The target is the SCP2 sterol-binding domain-containing protein from Sporolactobacillaceae: MLKETSESFVQVLLQKPVLQPLYKNRHFTLQLNDTKDTVWISFKDGDCSLLNERPNQIDVYISGEEEQIKALINGKERLMTLEKEGRLRVDGPGRHLLALESLFLLTKGDSRPLYDQT

The starting binder is a nanobody: EVQLLESGGGLVQPGGSLRLSCAASGRTSSFLDMAWFRQAPGKERELVSEIQPGGSTKYADSVKGRFTISRDNSKNTLYLQMNSLKPEDTAVYYCNAQSFEGSRFYDYWGQGTLVTVSS

The two are predicted to dock like this:
Amino acid sequence: MLKETSESFVQVLLQKPVLQPLYKNRHFTLQLNDTKDTVWISFKDGDCSLLNERPNQIDVYISGEEEQIKALINGKERLMTLEKEGRLRVDGPGRHLLALESLFLLTKGDSRPLYDQT
Amino acid sequence: EVQLLESGGGLVQPGGSLRLSCAASGRTSSFLDMAWFRQAPGKERELVSEIQPGGSTKYADSVKGRFTISRDNSKNTLYLQMNSLKPEDTAVYYCNAQSFEGSRFYDYWGQGTLVTVSS
Repeated sequence: MLKETSESFVQVLLQKPVLQPLYKNRHFTLQLNDTKDTVWISFKDGDCSLLNERPNQIDVYISGEEEQIKALINGKERLMTLEKEGRLRVDGPGRHLLALESLFLLTKGDSRPLYDQT
Repeated sequence: EVQLLESGGGLVQPGGSLRLSCAASGRTSSFLDMAWFRQAPGKERELVSEIQPGGSTKYADSVKGRFTISRDNSKNTLYLQMNSLKPEDTAVYYCNAQSFEGSRFYDYWGQGTLVTVSS
């Protein structure tokens, strides 16, 4: 479930090379937790991948109930909104959080425009 | 304040067994993931095994089938049962536990316990 949603995000992102400028110069690892499962997503050298093992270094942590994390990943709610409303807990550098917010909004696996409105 | 203390390391012959324990002290809050890492001399620290809050476990290929991770929530303790030990298992083993407290993520590490597998 969390893993499946995260895999879909990575697959969709990789199918949209126009989005690569949003992360190509960034090197960081994201940990996503719900109360039962954990996944890791690595952004490195213009690539994005779901990690099979916990990495040695993690830069961004996002934790919350399954439904809230799915709303984030599927681009239904903004990361900063979810955090401000106490629906997710977030810790990490602001630059990476802003990039993640944009990436989650723009990679929805549907016909939405590549340039999400701000 | 959470502190992790590993125990159960020592010298064992190849083929032997050890059971590592990691006790958490201080404020007891729900942990997210808990894990064992190890570091051999001159090598990078590597994940040995992890156990997620939902009970899912994962093992490094090199220990799969020989090591078993478990946790005892009533004692707030993490375990690693190590069977069929090999010289390449020689390392300092570290306990790791994660939690969110408020808006801050904490990644707790123990001081390590030495395991030496040698004839």

The site spans strand residues of the target (Gln31, Asn33, Asp37, Thr38, Trp40, Tyr61, Ser63, Arg89, Val90 and Asp91) and loop residues (Thr35, Lys36, Asn52, Arg54 and Ile58). Numbering is sequential along each chain, with no antibody scheme. All structures and binding changes here are computed, not measured in the lab.

## Candidate 1

The binder's Gln52, in CDR2, rests against the target's Asp37. What does Q52H do?

Predicted binding is much weaker, and no reliable pose emerges. A rigid ring may fit poorly where a flexible amide sat.

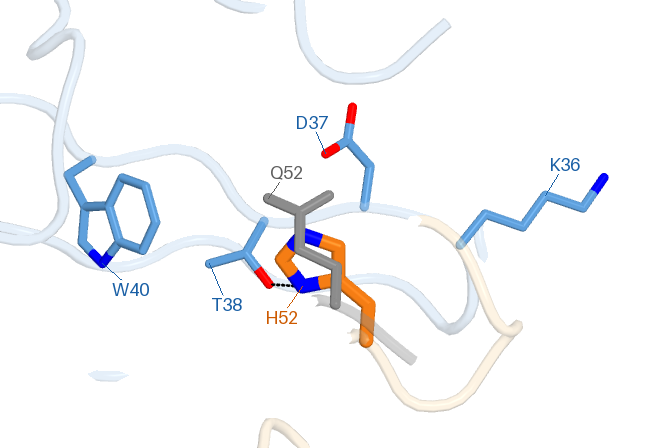
Q52H near the target's Lys36, Asp37, Thr38 and Trp40, with the old side chain gray, the new one orange and target residues blue. Here and below, any dashes link polar atoms that lie close in one sampled model; a bond that most other predictions lack is treated as absent in the text.

## Candidate 2

How does Q52W fare in the same spot beside the target's Asp37?

Computed binding drops sharply, leaving the pose uncertain. Together with histidine, this suggests that aromatic bulk suits this polar edge badly.

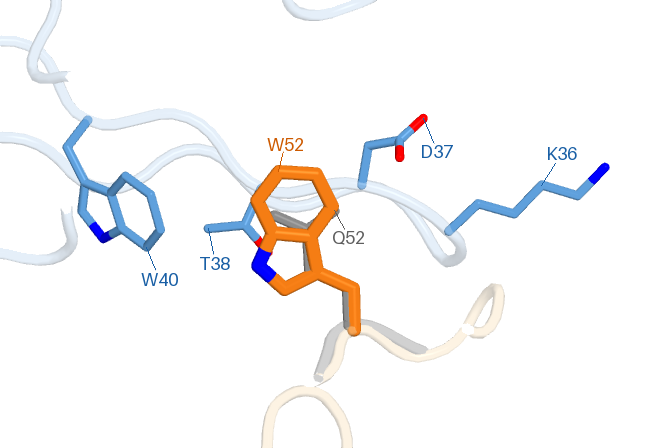
Q52W laid onto the earlier pose, by the target's Lys36, Asp37, Thr38 and Trp40.

## Candidate 3

The binder's Leu32 (CDR1) grazes the target's Asn33 and Ser63, while Pro53 and Ser56 (CDR2) brush its Thr35 and Asp37, respectively. What follows from L32V, P53R and S56F together?

Predicted binding is far weaker, with no dependable pose. Two larger side chains might crowd CDR2, but no single mutation can be blamed.

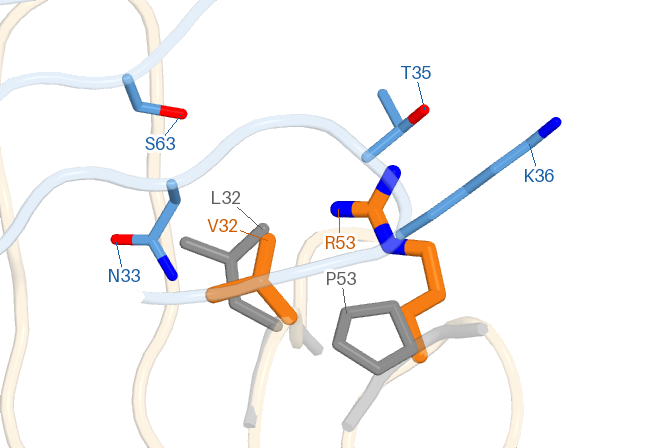
L32V and P53R laid onto the earlier pose, by the target's Asn33, Thr35, Lys36 and Ser63.

## Candidate 4

What about L32V with G54S and G102R? The binder's Leu32 lightly touches the target's Asn33 and Ser63, Gly54 (CDR2) its Thr35 and Lys36, and Gly102 (CDR3) its Arg89.

Computed binding goes down, and the placement is unclear. Losing two glycines could strain the loops, or the new arginine could repel the target's Arg89.

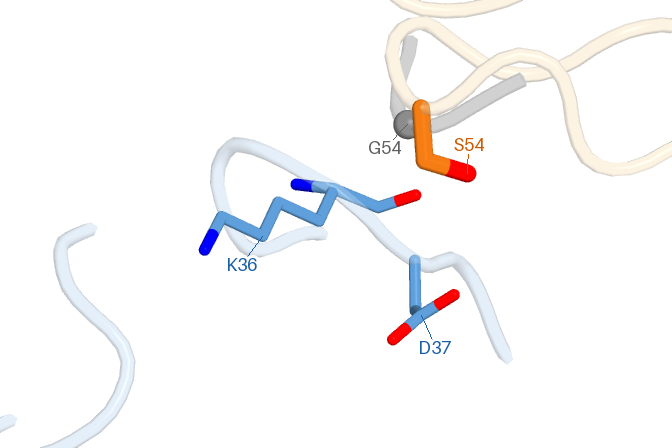
G54S laid onto the earlier pose, by the target's Lys36 and Asp37.

## Candidate 5

In CDR3, the binder's Phe105 lies against the target's Tyr61 and Asp91, and its backbone hydrogen-bonds to that aspartate. What is the effect of F105L?

Computed binding falls steeply, without a trustworthy pose. Leucine is still hydrophobic, so the ring's size and flat shape probably matter.

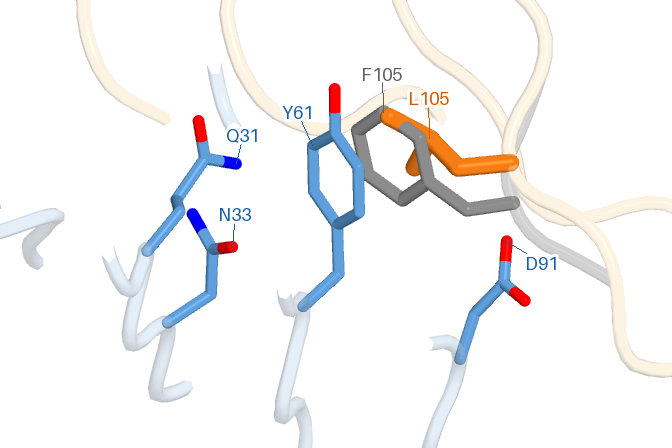
F105L among the target's Gln31, Asn33, Tyr61 and Asp91.

## Candidate 6

What if F105L comes with F31L and R104S? The binder's Phe105 sits on the target's Tyr61 and Asp91, Arg104 (CDR3) skims Asp91, and Phe31 (CDR1) has no lasting contact.

Predicted binding is again much weaker and the pose unresolved. F105L does this alone, so little can be learned about its companions.

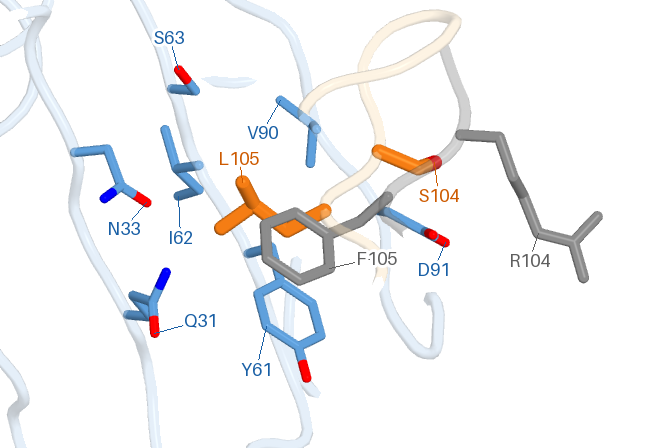
F105L and R104S laid onto the earlier pose, near the target's Tyr61, Ser63 and Asp91.

## Candidate 7

The binder's Asp33, in CDR1, hydrogen-bonds to the target's Thr38. What happens with D33N?

Computed binding goes up, making this the best design so far. The new asparagine keeps the bond to the target's Thr38 and adds one to the target's Asn33. The likely reason is that an amide can both donate and accept hydrogen bonds, whereas a carboxylate only accepts.

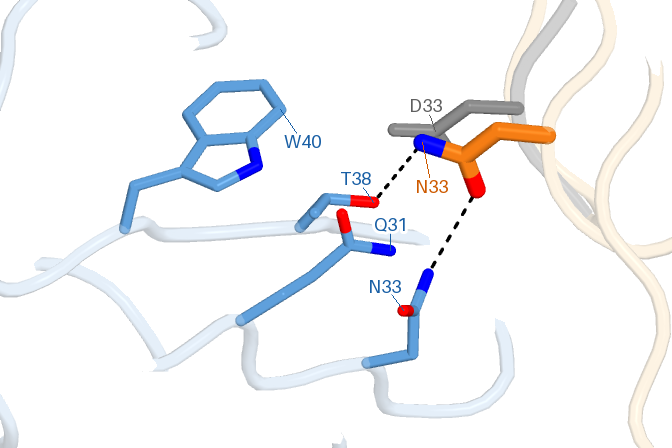
D33N beside the target's Gln31, Asn33, Thr38 and Trp40.

## Candidate 8

The binder's Asn96 (CDR3) hydrogen-bonds to the target's Arg54, which Ala35 (CDR1) just reaches, and Arg104 grazes the target's Asp91. How do A35V, N96T and R104V perform?

Predicted binding is weaker. Thr96 only brushes the target's Arg54, and both valines make slight contact. The binder's Glu50 loses its salt bridge to Arg54 and its Asn33 loses both hydrogen bonds, though Gln52 gains contacts with the target's Lys36 and Thr38. The thinner polar network probably outweighs that gain.

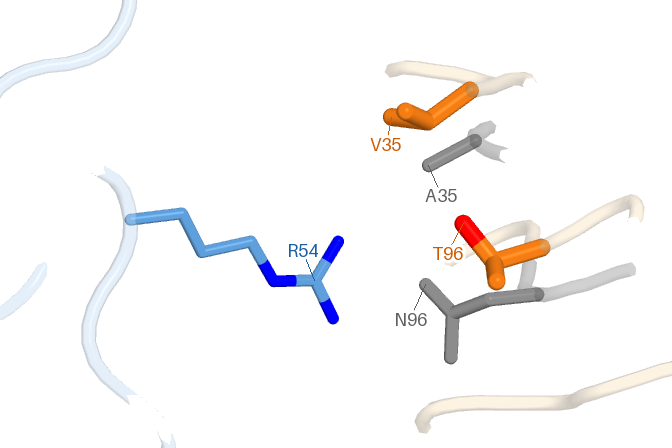
N96T and A35V around the target's Arg54.

## Candidate 9

The binder's Arg104 makes only glancing contact with the target's Asp91. Where does R104L alone lead?

Computed binding stays about level, and the mutation is not kept. Leucine touches Asp91 just as lightly, suggesting that the positive charge contributes little.

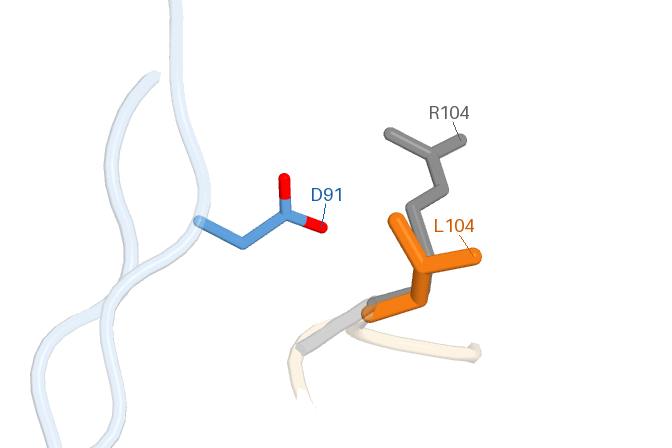
R104L next to the target's Asp91.

## Candidate 10

The binder's Asn33 bonds to the target's Asn33 and Thr38, while Gly102 and Arg104 skim its Arg89 and Asp91, respectively. What comes of N33K, G102E and R104H?

Predicted binding is far weaker, and no convincing pose appears. A long lysine is unlikely to reproduce the amide's bonds, though the other mutations may contribute.

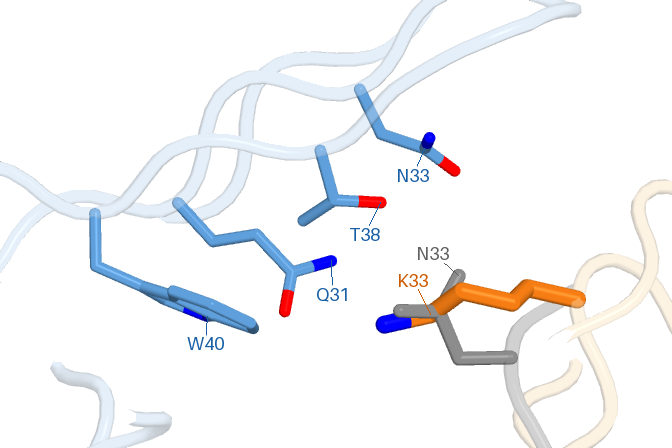
N33K beside the target's Gln31, Asn33, Thr38 and Trp40.

## Candidate 11

The binder's Gln52 now contacts the target's Asp37 and Thr38, hydrogen-bonding to the latter's backbone. In CDR3, Glu101 has no stable contact and Arg104 brushes the target's Asp91. What do Q52N, E101D and R104S bring?

Predicted binding is stronger, and all three enter the best design so far. The binder's Asn52 bonds to the backbone of the target's Lys36, while Asp101 and Ser104 remain peripheral. Leu32 settles against the target's Asn33 and Phe105 against its Arg89, as Phe100 leaves its Tyr61, Ser63 and Val90. The shorter amide may let the loops reseat, but its share is not isolated.

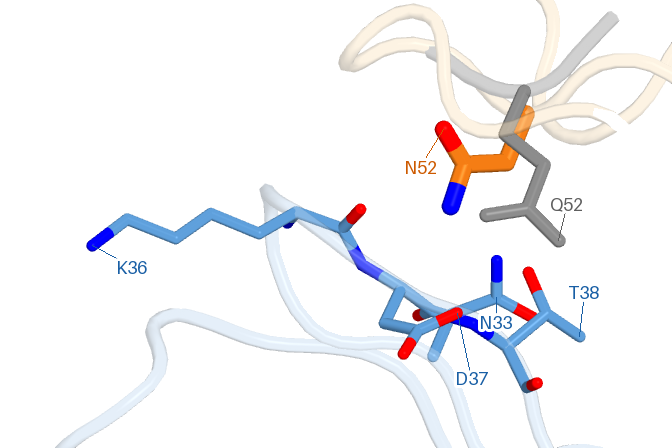
Q52N near the target's Asn33, Lys36, Asp37 and Thr38.

## Candidate 12

The binder's Lys58 (CDR2) lies on the target's Trp40. Asp107 (CDR3) forms a salt bridge with the target's Arg54, which Ala35 grazes. How do A35L, K58R and D107S turn out?

Computed binding goes down heavily, with no settled pose. Removing the acid while adding bulk near Arg54 is a plausible cause.

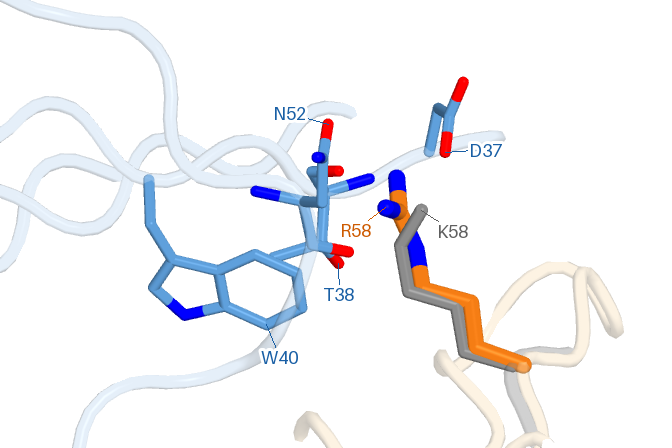
K58R laid onto the earlier pose, by the target's Asp37, Thr38, Trp40 and Asn52.

## Candidate 13

The binder's Leu32 rests on the target's Asn33. What does its isomer do, in L32I?

Computed binding goes down. Isoleucine only skims the target's Asn33 and Arg89, perhaps because branching close to the backbone spoils the fit.

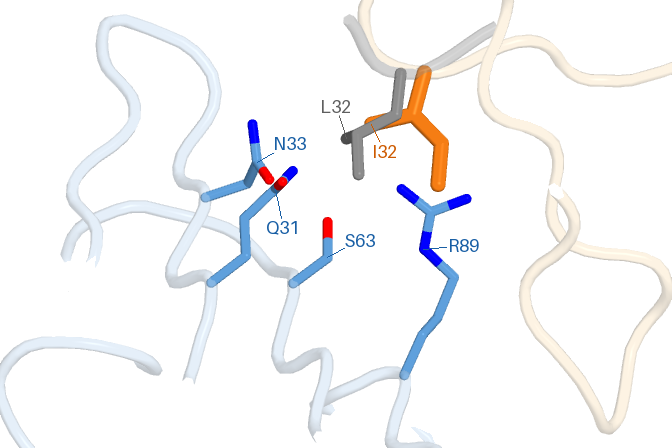
L32I among the target's Gln31, Asn33, Ser63 and Arg89.

## Candidate 14

The binder's Phe105 now touches the target's Arg89 as well as Tyr61 and Asp91. How does F105L behave in this setting?

Predicted binding is much weaker, with no credible pose. The ring seems just as necessary after the surrounding contacts have shifted.

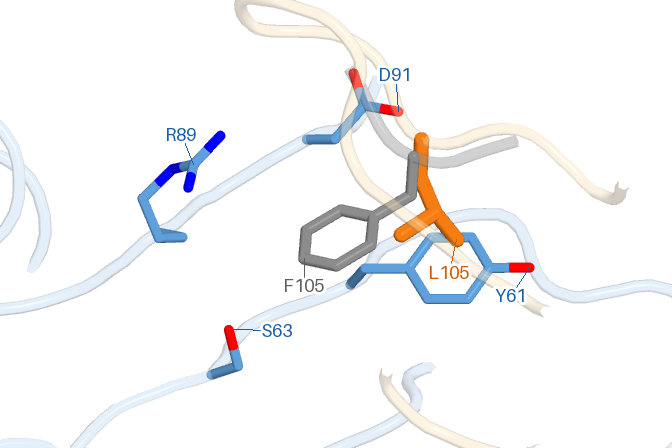
F105L facing the target's Tyr61, Ser63, Arg89 and Asp91.

## Candidate 15

The binder's Asn52 bonds to the target's Lys36 backbone, Lys58 lies on its Trp40, and Asp101 has no steady partner. What results from N52Q, K58R and D101E?

Predicted binding is weaker. Gln52 and Arg58 both bond to the target's Thr38 backbone and rest on its Asp37 and Trp40, respectively, while Glu101 stays unengaged. Phe100 regains its earlier contacts, but Leu32, Glu50 and Phe105 lose packing against the target's Asn33, Arg54 and Arg89, in that order. This largely reverses candidate 11's rearrangement, suggesting that those contacts outweigh Phe100's.

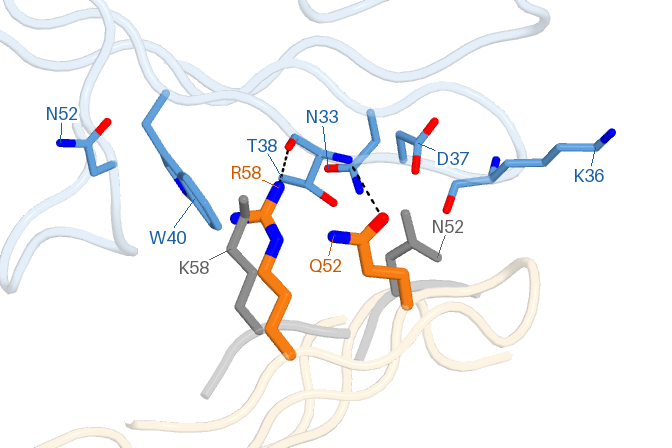
N52Q and K58R near the target's Lys36, Asp37, Thr38 and Trp40.

## Candidate 16

What does F105I do where the binder's ring meets the target's Tyr61, Arg89 and Asp91?

Computed binding declines. Isoleucine keeps the Tyr61 contact and the backbone bond to Asp91, but no longer packs against Arg89 or Asp91. Like leucine, it probably covers too little surface, though the contacts don't explain its milder cost.

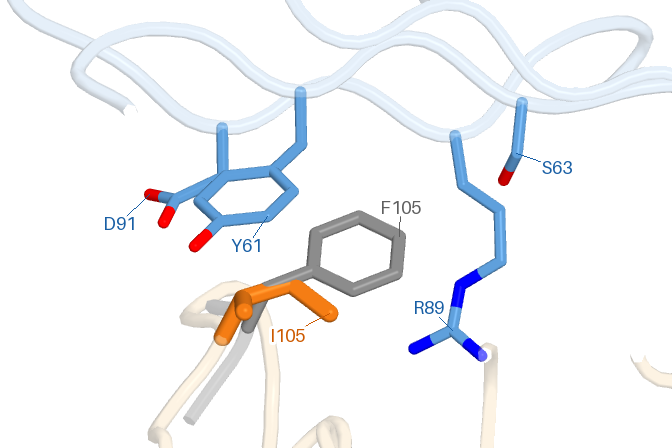
F105I facing the target's Tyr61, Ser63, Arg89 and Asp91.

## Candidate 17

The binder's Ser30 and Phe31 (CDR1) and Ser99 (CDR3) have no lasting contact with the target. What is the effect of S30G, F31L and S99A?

Computed binding goes up, and the trio joins the best design so far. Gly30 grazes the target's Arg89, Leu31 and Ala99 stay unengaged, and the binder's Asn52 gains a hydrogen bond to the target's Thr38. The effect may be indirect, through loop shape, and cannot be assigned to one mutation.

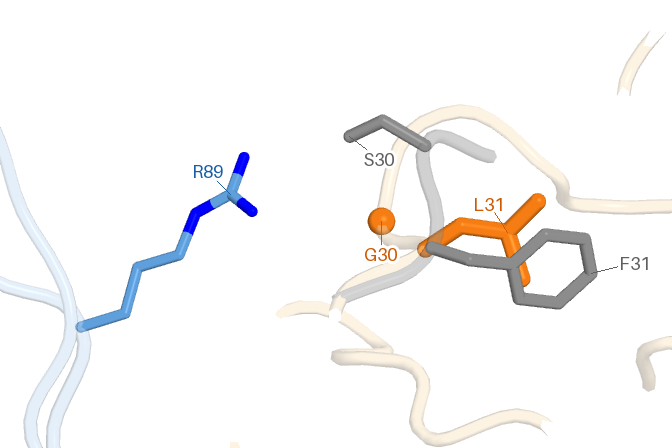
S30G and F31L near the target's Arg89.

## Candidate 18

The binder's Pro53 brushes the target's Asn33, Gln98 (CDR3) bonds to its Gln31 and leans on its Arg54, and Phe105 covers its Tyr61, Arg89 and Asp91. What happens with P53L, Q98R and F105V?

Predicted binding is far weaker and the pose indeterminate. Losing the ring could suffice, and an arginine beside the target's Arg54 may add repulsion.

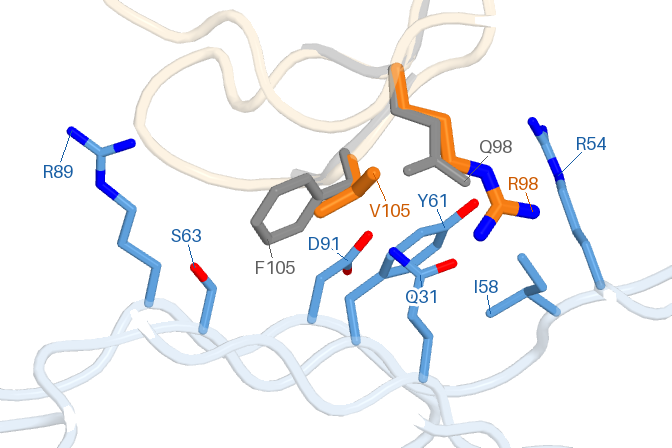
F105V and Q98R laid onto the earlier pose, near the target's Gln31, Arg54, Tyr61, Arg89 and Asp91.

## Candidate 19

The binder's Asp107 pairs with the target's Arg54 in a salt bridge. How does D107Y fare?

Computed binding drops sharply, and no reliable pose is found. Serine here also accompanied a large fall, so the lost charge is a likely cause, with tyrosine's bulk perhaps adding to it.

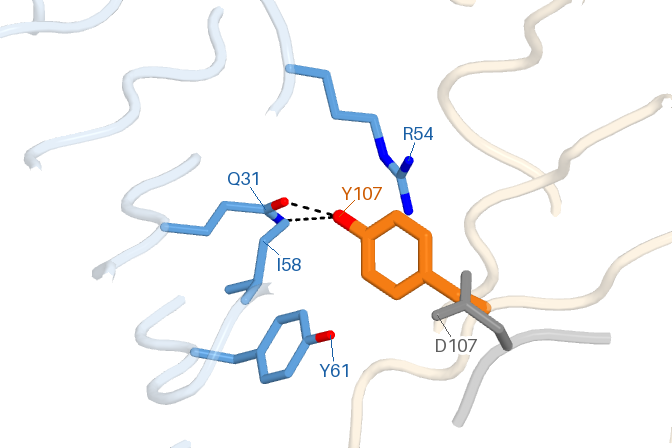
D107Y near the target's Gln31, Arg54, Ile58 and Tyr61.

## What the predictions favor

Candidate 17 is the best overall, with a confidently modelled interface and much stronger predicted binding than the start. It carries S30G, F31L, D33N, Q52N, S99A, E101D and R104S.

Its sequence is: EVQLLESGGGLVQPGGSLRLSCAASGRTSGLLNMAWFRQAPGKERELVSEINPGGSTKYADSVKGRFTISRDNSKNTLYLQMNSLKPEDTAVYYCNAQAFDGSSFYDYWGQGTLVTVSS

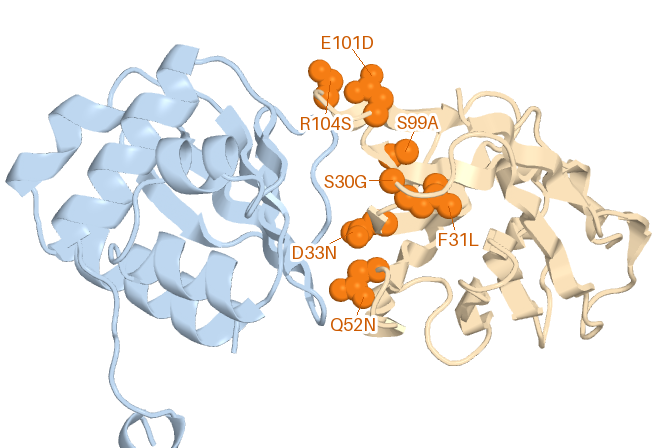
The final complex, with the target pale blue, the binder pale orange and side chains that differ from the start as orange spheres.

The predictions favor a binder with phenylalanine at 105, spread over the target's Tyr61, Arg89 and Asp91, and aspartate at 107, facing its Arg54. The binder's Glu50, Asn96 and Gln98 also surround that arginine, though none is tested alone.

Along the target's polar stretch from Asn33 to Thr38, the predictions favor small amides: asparagine at binder position 33 and, on less direct evidence, at 52. Leucine at 32 fits against the target's Asn33, and Lys58 rests on its Trp40, while position 104 appears tolerant.

The changes to avoid are aromatic rings at binder position 52, aliphatic replacements at 105, branching near the backbone at 32, and loss of the acid at 107.